# Editing a minibinder against the molybdopterin synthase catalytic subunit

The target was the molybdopterin synthase catalytic subunit from Verrucomicrobiota.

Target sequence: MVNPVCEVFLTDSHIAAPAESVPGETGAVVDFWGVVRGLEGNAEITGIEYEANRAMAEYQLRAIAEEAAITFELKQIIICHRIGFVATGEASLLVRVGTGHRAAAFRAIEEVVDELKRRAPIWKHPQFRVGSSGESGARSSSLVLADSPPA

Starting binder: DEERLDLEGEIDHKGKKIYFRLEIIKKDGKTRATFYFSTENPDATPYYVIKVPFEELVSFEEVKEELMKLAKKLVDF

Computed backbone of the complex, before any changes:
């Protein structure tokens, strides 16, 4: 019996790189990392605060992973998203897919990232730099739905 | 015993530029590509990173074309 390994995590800790070992007969692996950049628009930020209902977000991430595993006959899929504060230069998202052949892996990663943007109820709140270089980060916070570029 | 190829540039996509850097490293019998890309300031930290191991028989041009195509789709969000 060979089933894909579906692993989904919401974490407030640093995302570790996936293990280098893969299931047998895996011919292609793609890791996609979404990294927090130091700018939001033209303003400097120190990071992004990610907010979510953990149960609902985990449910949606798992649904996305399981659907992709069936559609693309994945050997492996891992989706890990950070919640809480993620500093610039750190990853907020990791998506790993493993398949028999590269074409399926590329199609799967595209579909998963698209579905994450569309369905994951994770909101981002950029944290603007305060007191450095003379710039003020005193901005009103607002509710931000998860419709940002893939992270 | 490391072999390395670095490419960088920009491509036009839907009226915006995608700035990229592609690193291909062959080490310990493994070939690995890392593709950094962003739609903003080329000196800024890349927004996205794709890391893919490849079979040794895959051409560098094929790797470049496939990763550019994927990057375009990923930035359309």
């Amino acid at each position: 019996m060979v089933n894909p390994v579906c692993e989904v995590f919401l974490t407030d800790s640093h995302i570790a790189a996936p293990a280098e070992s893969v299931p047998g007969e895996t011919g292609a692996v793609v890791d996609f990392w979404g990294v927090v950049r130091g700018l939001e628009g033209n303003a400097e930020i120190t990071g992004i605060e990610y907010e979510a209902n953990r149960a609902m977000a985990e449910y949606q991430l798992r649904a996305i992973a399981e659907e992709a595993a069936i559609t693309f006959e994945l050997k492996q899929i891992i989706i890990c998203h950070r919640i809480g504060f993620v500093a610039t230069g750190e990853a907020s998202l990791l998506v790993r897919v493993g398949t028999g052949h590269r074409a399926a892996a590329f199609r799967a990663i595209e579909e998963v990232v698209d579905e994450l943007k569309r369905r994951a109820p994770i909101w981002k709140h950029p944290q603007f730099r305060v007191g450095s270089s003379g710039e003020s980060g005193a901005r009103s916070s607002s509710l931000v739905l998860a419709d940002s570029p893939p992270a | 015993d490391e072999e390395r190829l670095d490419l960088e540039g920009e491509i036009d996509h839907k009226g915006k530029k995608i700035y990229f850097r592609l690193e291909i490293i062959k080490k310990d019998g493994k070939t690995r590509a890392t593709f950094y890309f962003s739609t903003e300031n080329p000196d800024a930290t890349p927004y996205y990173v794709i890391k893919v191991p490849f079979e040794e028989l895959v051409s560098f041009e094929e790797v470049k074309e496939e990763l550019m195509k994927l990057a375009k789709k990923l930035v359309d969000f």

All structures and binding effects here were computed rather than measured, and may be mistaken.

## Trial 1: K30L and K73V

The thing to know about K30L with K73V is that it left predicted binding about the same. Binder position 30, on the third strand, had no consistent target contact with either residue. On the binder's helix, V73 lay against target E110 as K73 had, suggesting that the positive charge was dispensable.

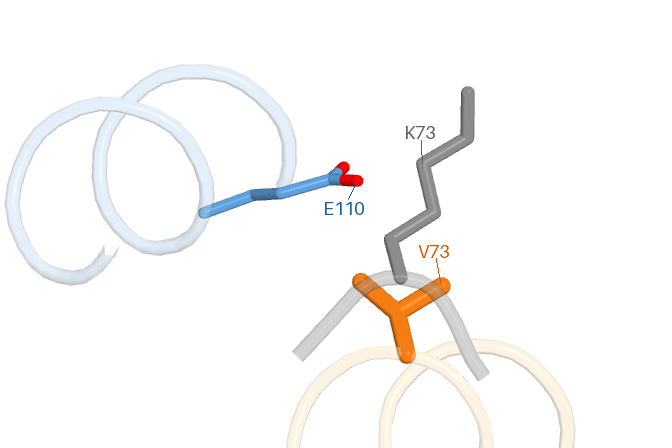
K73V beside target E110, with the old side chain gray, the new one orange and target residues blue. Throughout, dashed lines are the polar contacts of just the one model drawn; some don't hold up in repeat predictions, and the text doesn't count them.

## Trial 2: E40S and E66H

Following E40S and E66H, the binder was expected to bind less tightly. Its loop residue E40 had formed a salt bridge with target R37, while its helical E66 had bridged to target R102 and touched F106. The variant could not be placed reliably. Both edits removed an arginine's charge partner, and either could have been responsible.

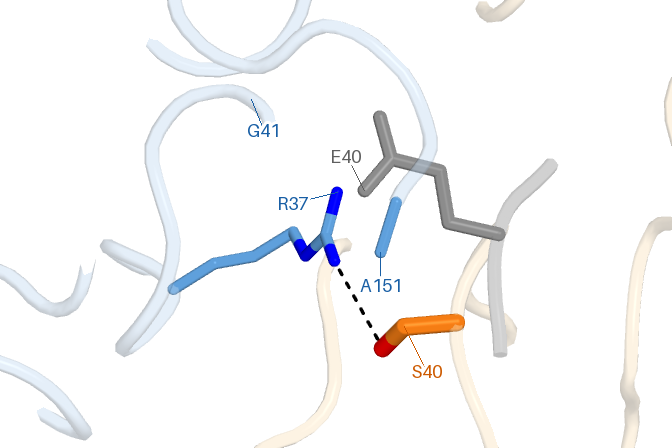
E40S with target R37, G41 and A151.

## Trial 3: E66W

E66W weakened predicted binding, and the model found no dependable placement. Tryptophan could not replace the binder's salt bridge to target R102, and its large ring may have been hard to fit beside F106. Histidine may have posed a similar problem.

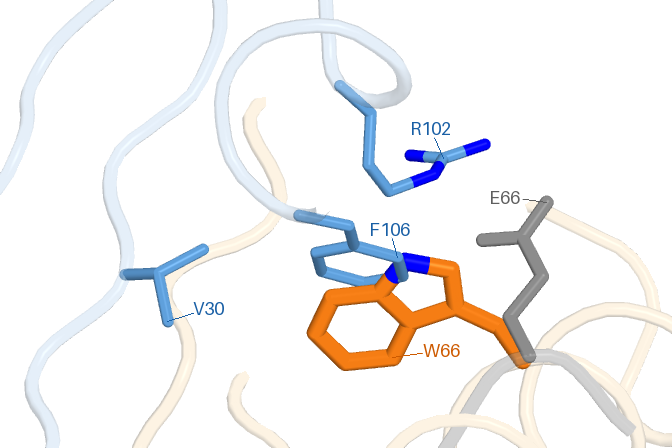
E66W laid onto the earlier design's pose, with target V30, R102 and F106.

## Trial 4: F37L

The thing to know about F37L is that it weakened the modelled interaction. F37, on the binder's third strand, had only grazed target F32, which hardly explained why the variant lacked a clear binding position. Perhaps the ring also supported the binder's own fold.

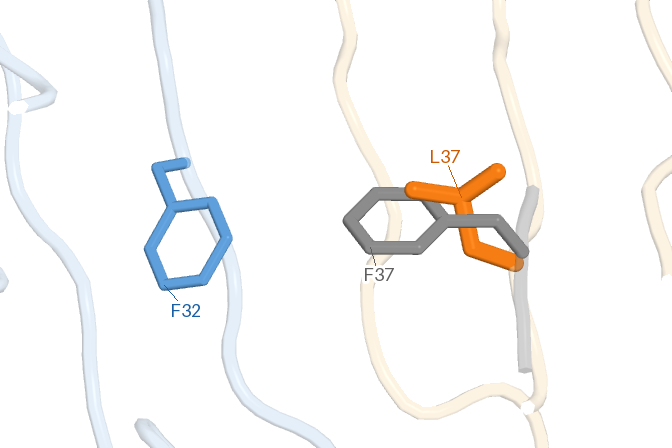
F37L laid onto the earlier design's pose, with target F32.

## Trial 5: Y47W and L74I

Following Y47W and L74I, predicted binding was weaker. The binder's loop residue Y47 had hydrogen-bonded to target V35, backbone to backbone, and rested on R37. Its helical L74 had nestled against target F32 and V113. The variant's placement was uncertain, so either the larger ring or isoleucine's branch near the backbone might have spoiled the fit.

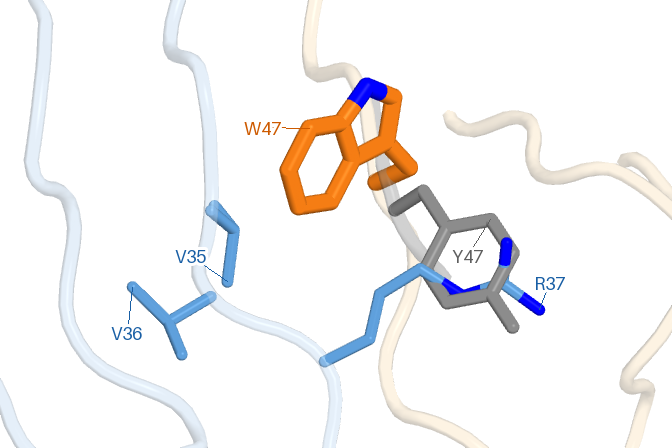
Y47W with target V35, V36 and R37.

## Trial 6: V52A

V52A greatly strengthened predicted binding and became part of the parent sequence. On the binder's fourth strand, V52 had packed against target V30. Alanine kept that contact and added F106 as the binder shifted. Binder P53 now reached target A28 and L67 reached F106, although E62 lost its salt bridge to R102. The smaller side chain probably let strand and helix settle better against this hydrophobic patch.

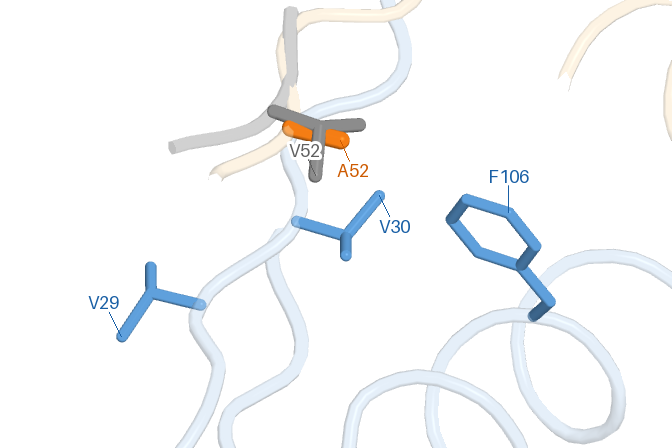
V52A with target V29, V30 and F106.

## Trial 7: V49A and K73R

The thing to know about V49A with K73R is that it sharply weakened the predicted interaction, leaving no trustworthy pose. V49, on the binder's fourth strand, had both hydrogen-bonded to the backbone of target W33 and packed against that residue. Alanine offers less surface and favors strands less. That seemed a likelier cause than conserving binder position 73's charge beside target E110, though the edits were not separated.

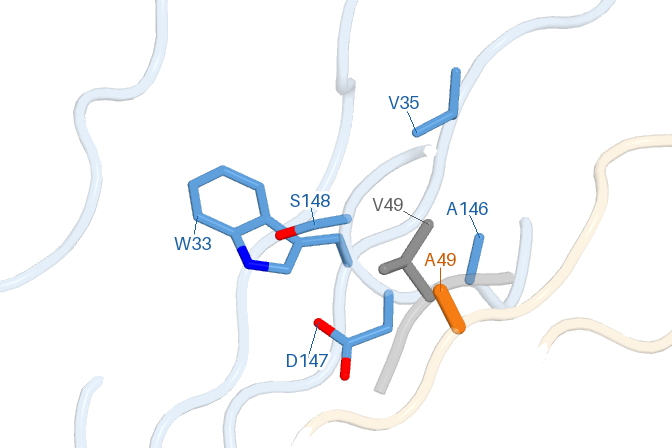
V49A with target W33, V35 and A146 to S148.

## Trial 8: Y48N and L74Q

Following Y48N and L74Q, the binder was expected to bind far less tightly and could not be positioned with confidence. Y48, starting its fourth strand, had lain on target F32, while its L74 sat among target F32, I109, E110 and V113. Both edits brought polar amides to a largely hydrophobic surface, where burial without hydrogen-bond partners would be costly.

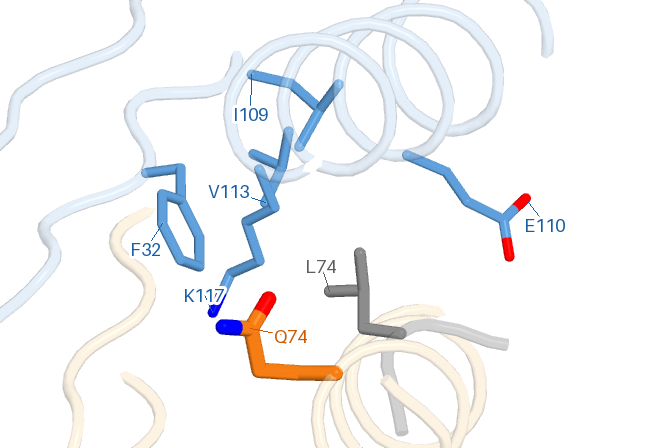
L74Q with target F32, I109, E110, V113 and K117.

## Trial 9: Y47A and Y48N

Y47A with Y48N greatly strengthened predicted binding, and both joined the parent sequence. Binder A47 only brushed target V35, giving up the tyrosine's backbone bond and its contact with R37. N48, however, stayed against target F32 and hydrogen-bonded to the backbone of V35.

The binder shifted: its F37 packed against target F32, E40 reached L39, and P53 made a backbone bond with V29, while the A52–F106 and P53–A28 contacts disappeared. Neither edit could take sole credit, but the result cast suspicion on L74Q in the previous trial.

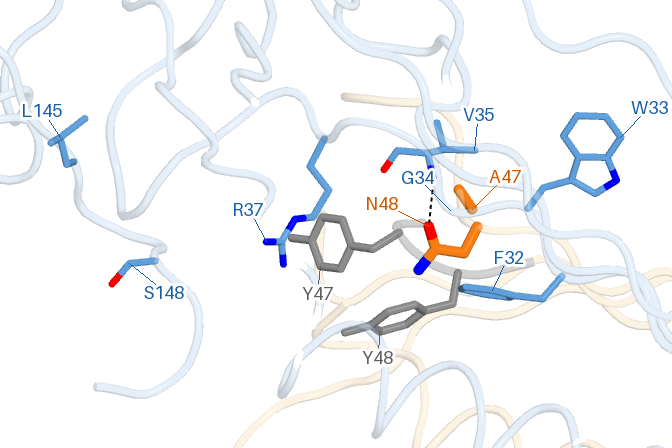
Y48N and Y47A with target F32 to V35 and R37.

## Trial 10: A52V and E66N

The thing to know about A52V with E66N is that it markedly weakened the modelled interaction. Binder A52 had skimmed target V29 and V30, whereas valine packed against F106. N66 still touched target F106 but lost R102. Binder T39 gained a hydrogen bond to target R37, but P53, F54 and E55 lost their contacts with target V29, A28 and G27, respectively. Valine may have pushed this stretch away, consistent with trial 6, though E66N could have contributed.

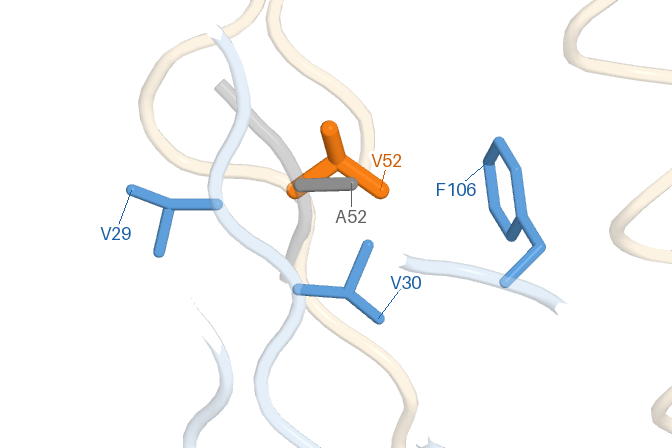
A52V with target V29, V30 and F106.

## Trial 11: E55L and E66D

Following E55L and E66D, predicted binding was much weaker. E55, in the loop after the binder's fourth strand, had rested on target G27 and hydrogen-bonded to it through the backbone. Leucine made no lasting contact, and the binder adopted a different pose. Its D66 still engaged target R102 and F106, which pointed toward position 55.

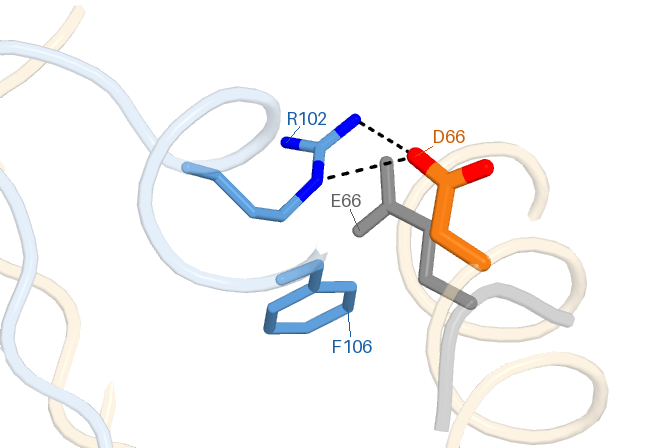
E66D with target R102 and F106.

## Trial 12: E55R and E66D

E55R with E66D severely weakened predicted binding. Binder R55 scarcely reached target G27, and the backbone bond was gone. D66 kept its salt bridge, but the binder shifted and its E56 and V58 both lost target R102. Glutamate may have helped position this loop, though the contacts did not show why its side chain should matter.

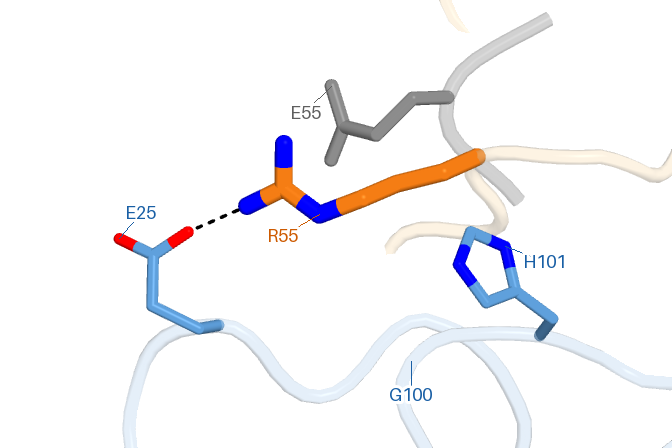
E55R with target E25, G100 and H101, the old binder laid onto the new pose.

## Trial 13: E66D and K73R

The thing to know about E66D with K73R is that it left the predicted interaction essentially unchanged. Both edits conserved charge on the binder's helix: D66 bridged to target R102 and touched F106, and R73 bridged to E110 as lysine had. This tolerance suggested that the position 55 edits drove the preceding two losses, and V49A the loss in trial 7.

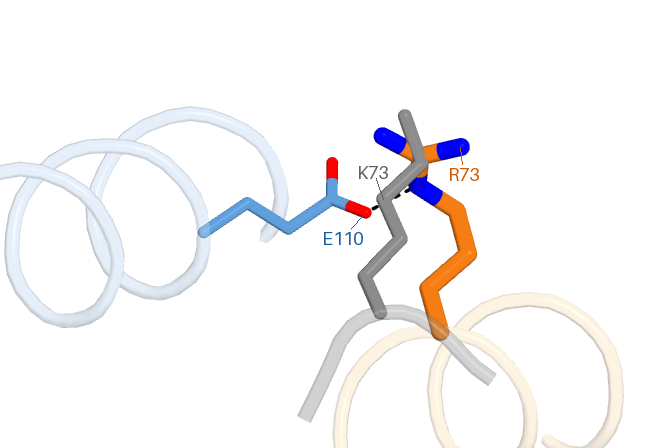
K73R with target E110.

## Trial 14: P53K and E62D

Following P53K and E62D, the binder was expected to bind more tightly, and both edits entered the parent sequence. Its K53 kept the backbone bond to target V29 but not proline's packing. On its helix, the shorter D62 gave up the salt bridge that E62 had regained with target R102. Meanwhile, binder E56 settled against target H101 and R102 and hydrogen-bonded to the latter's backbone. Removing proline's constraint may have let the neighboring loop fit better.

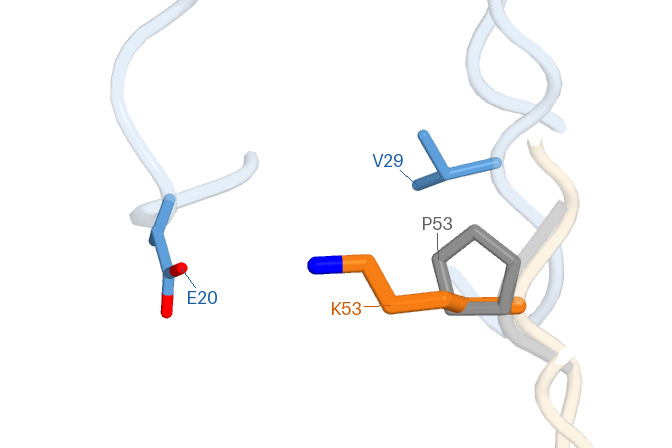
P53K with target E20 and V29.

## Trial 15: E66S and L67G

E66S with L67G left predicted binding roughly unchanged. On the binder's helix, S66 still touched target F106 but lost the R102 salt bridge, and G67 only grazed F106 where leucine had packed. Binder E56 also lost its newly gained contacts. Why these losses cost so little was unclear, but the salt bridge from position 66 appeared optional here.

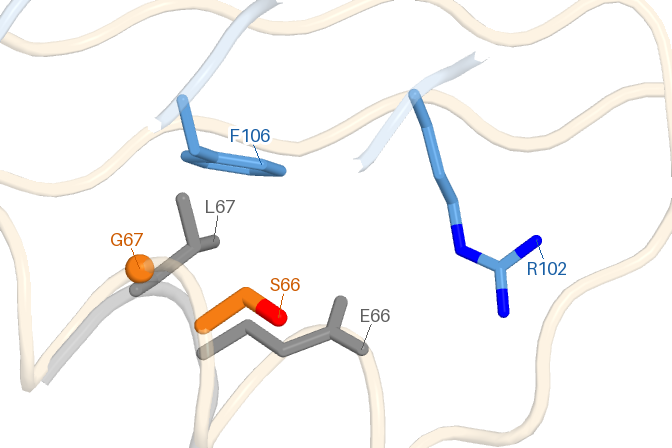
E66S and L67G with target R102 and F106.

## Trial 16: K51N and D62E

The thing to know about K51N with D62E is that it made little difference to the modelled interaction. Position 51, on the binder's fourth strand, bonded to target D31 through the backbone, which asparagine preserved. Binder E62 restored the salt bridge to target R102 without evident benefit. That hinted, without isolating it, that P53K had supplied the gain in trial 14.

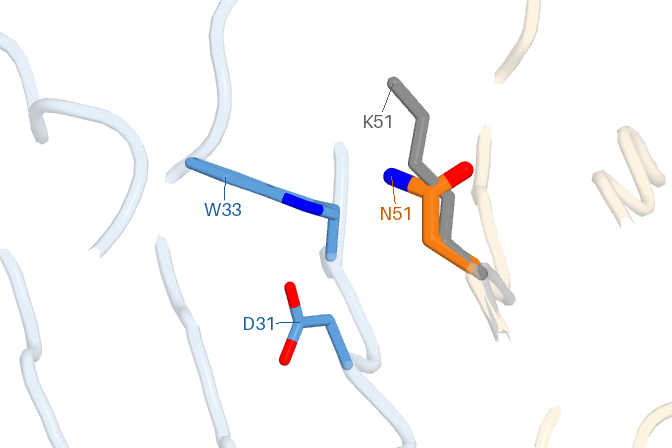
K51N with target D31 and W33.

## The final design

The best design came from trial 14 and carried Y47A, Y48N, V52A, P53K and E62D. It was predicted to bind far better than the start, with a confidently modelled interface.

Final sequence: DEERLDLEGEIDHKGKKIYFRLEIIKKDGKTRATFYFSTENPDATPANVIKAKFEELVSFEDVKEELMKLAKKLVDF

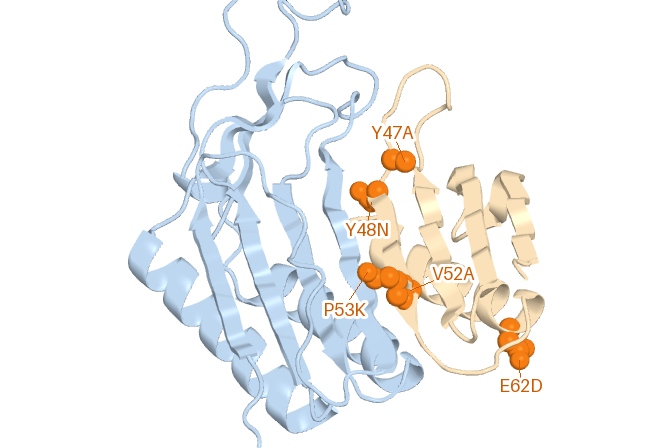
The final complex, with the target pale blue, the binder pale orange and side chains differing from the start as orange spheres.

## What the target wants from a binder

The predictions favored strand pairing, with binder residues 49, 51, 53 and 55 making backbone bonds to target W33, D31, V29 and G27. Along this stretch, the clearest preference was for small alanine over valine at binder position 52. Paired edits also favored alanine at 47 with asparagine at 48, valine at 49, glutamate at 55 and, tentatively, lysine over proline at 53.

The models also favored hydrophobic cover for target F32, F106, I109 and V113, supplied by binder F37, L67, L70, L74 and F77, although position 67 tolerated glycine alongside E66S. Acidic binder residues lay beside target R37 (E40) and R102 (E56 and E66), but the salt bridges from positions 62, 66 and 73 each appeared expendable.

The predictions argued against bulky rings at binder position 66 and leucine at 37 and, from paired edits, against shrinking V49, making L74 polar, or replacing E55 with leucine or arginine.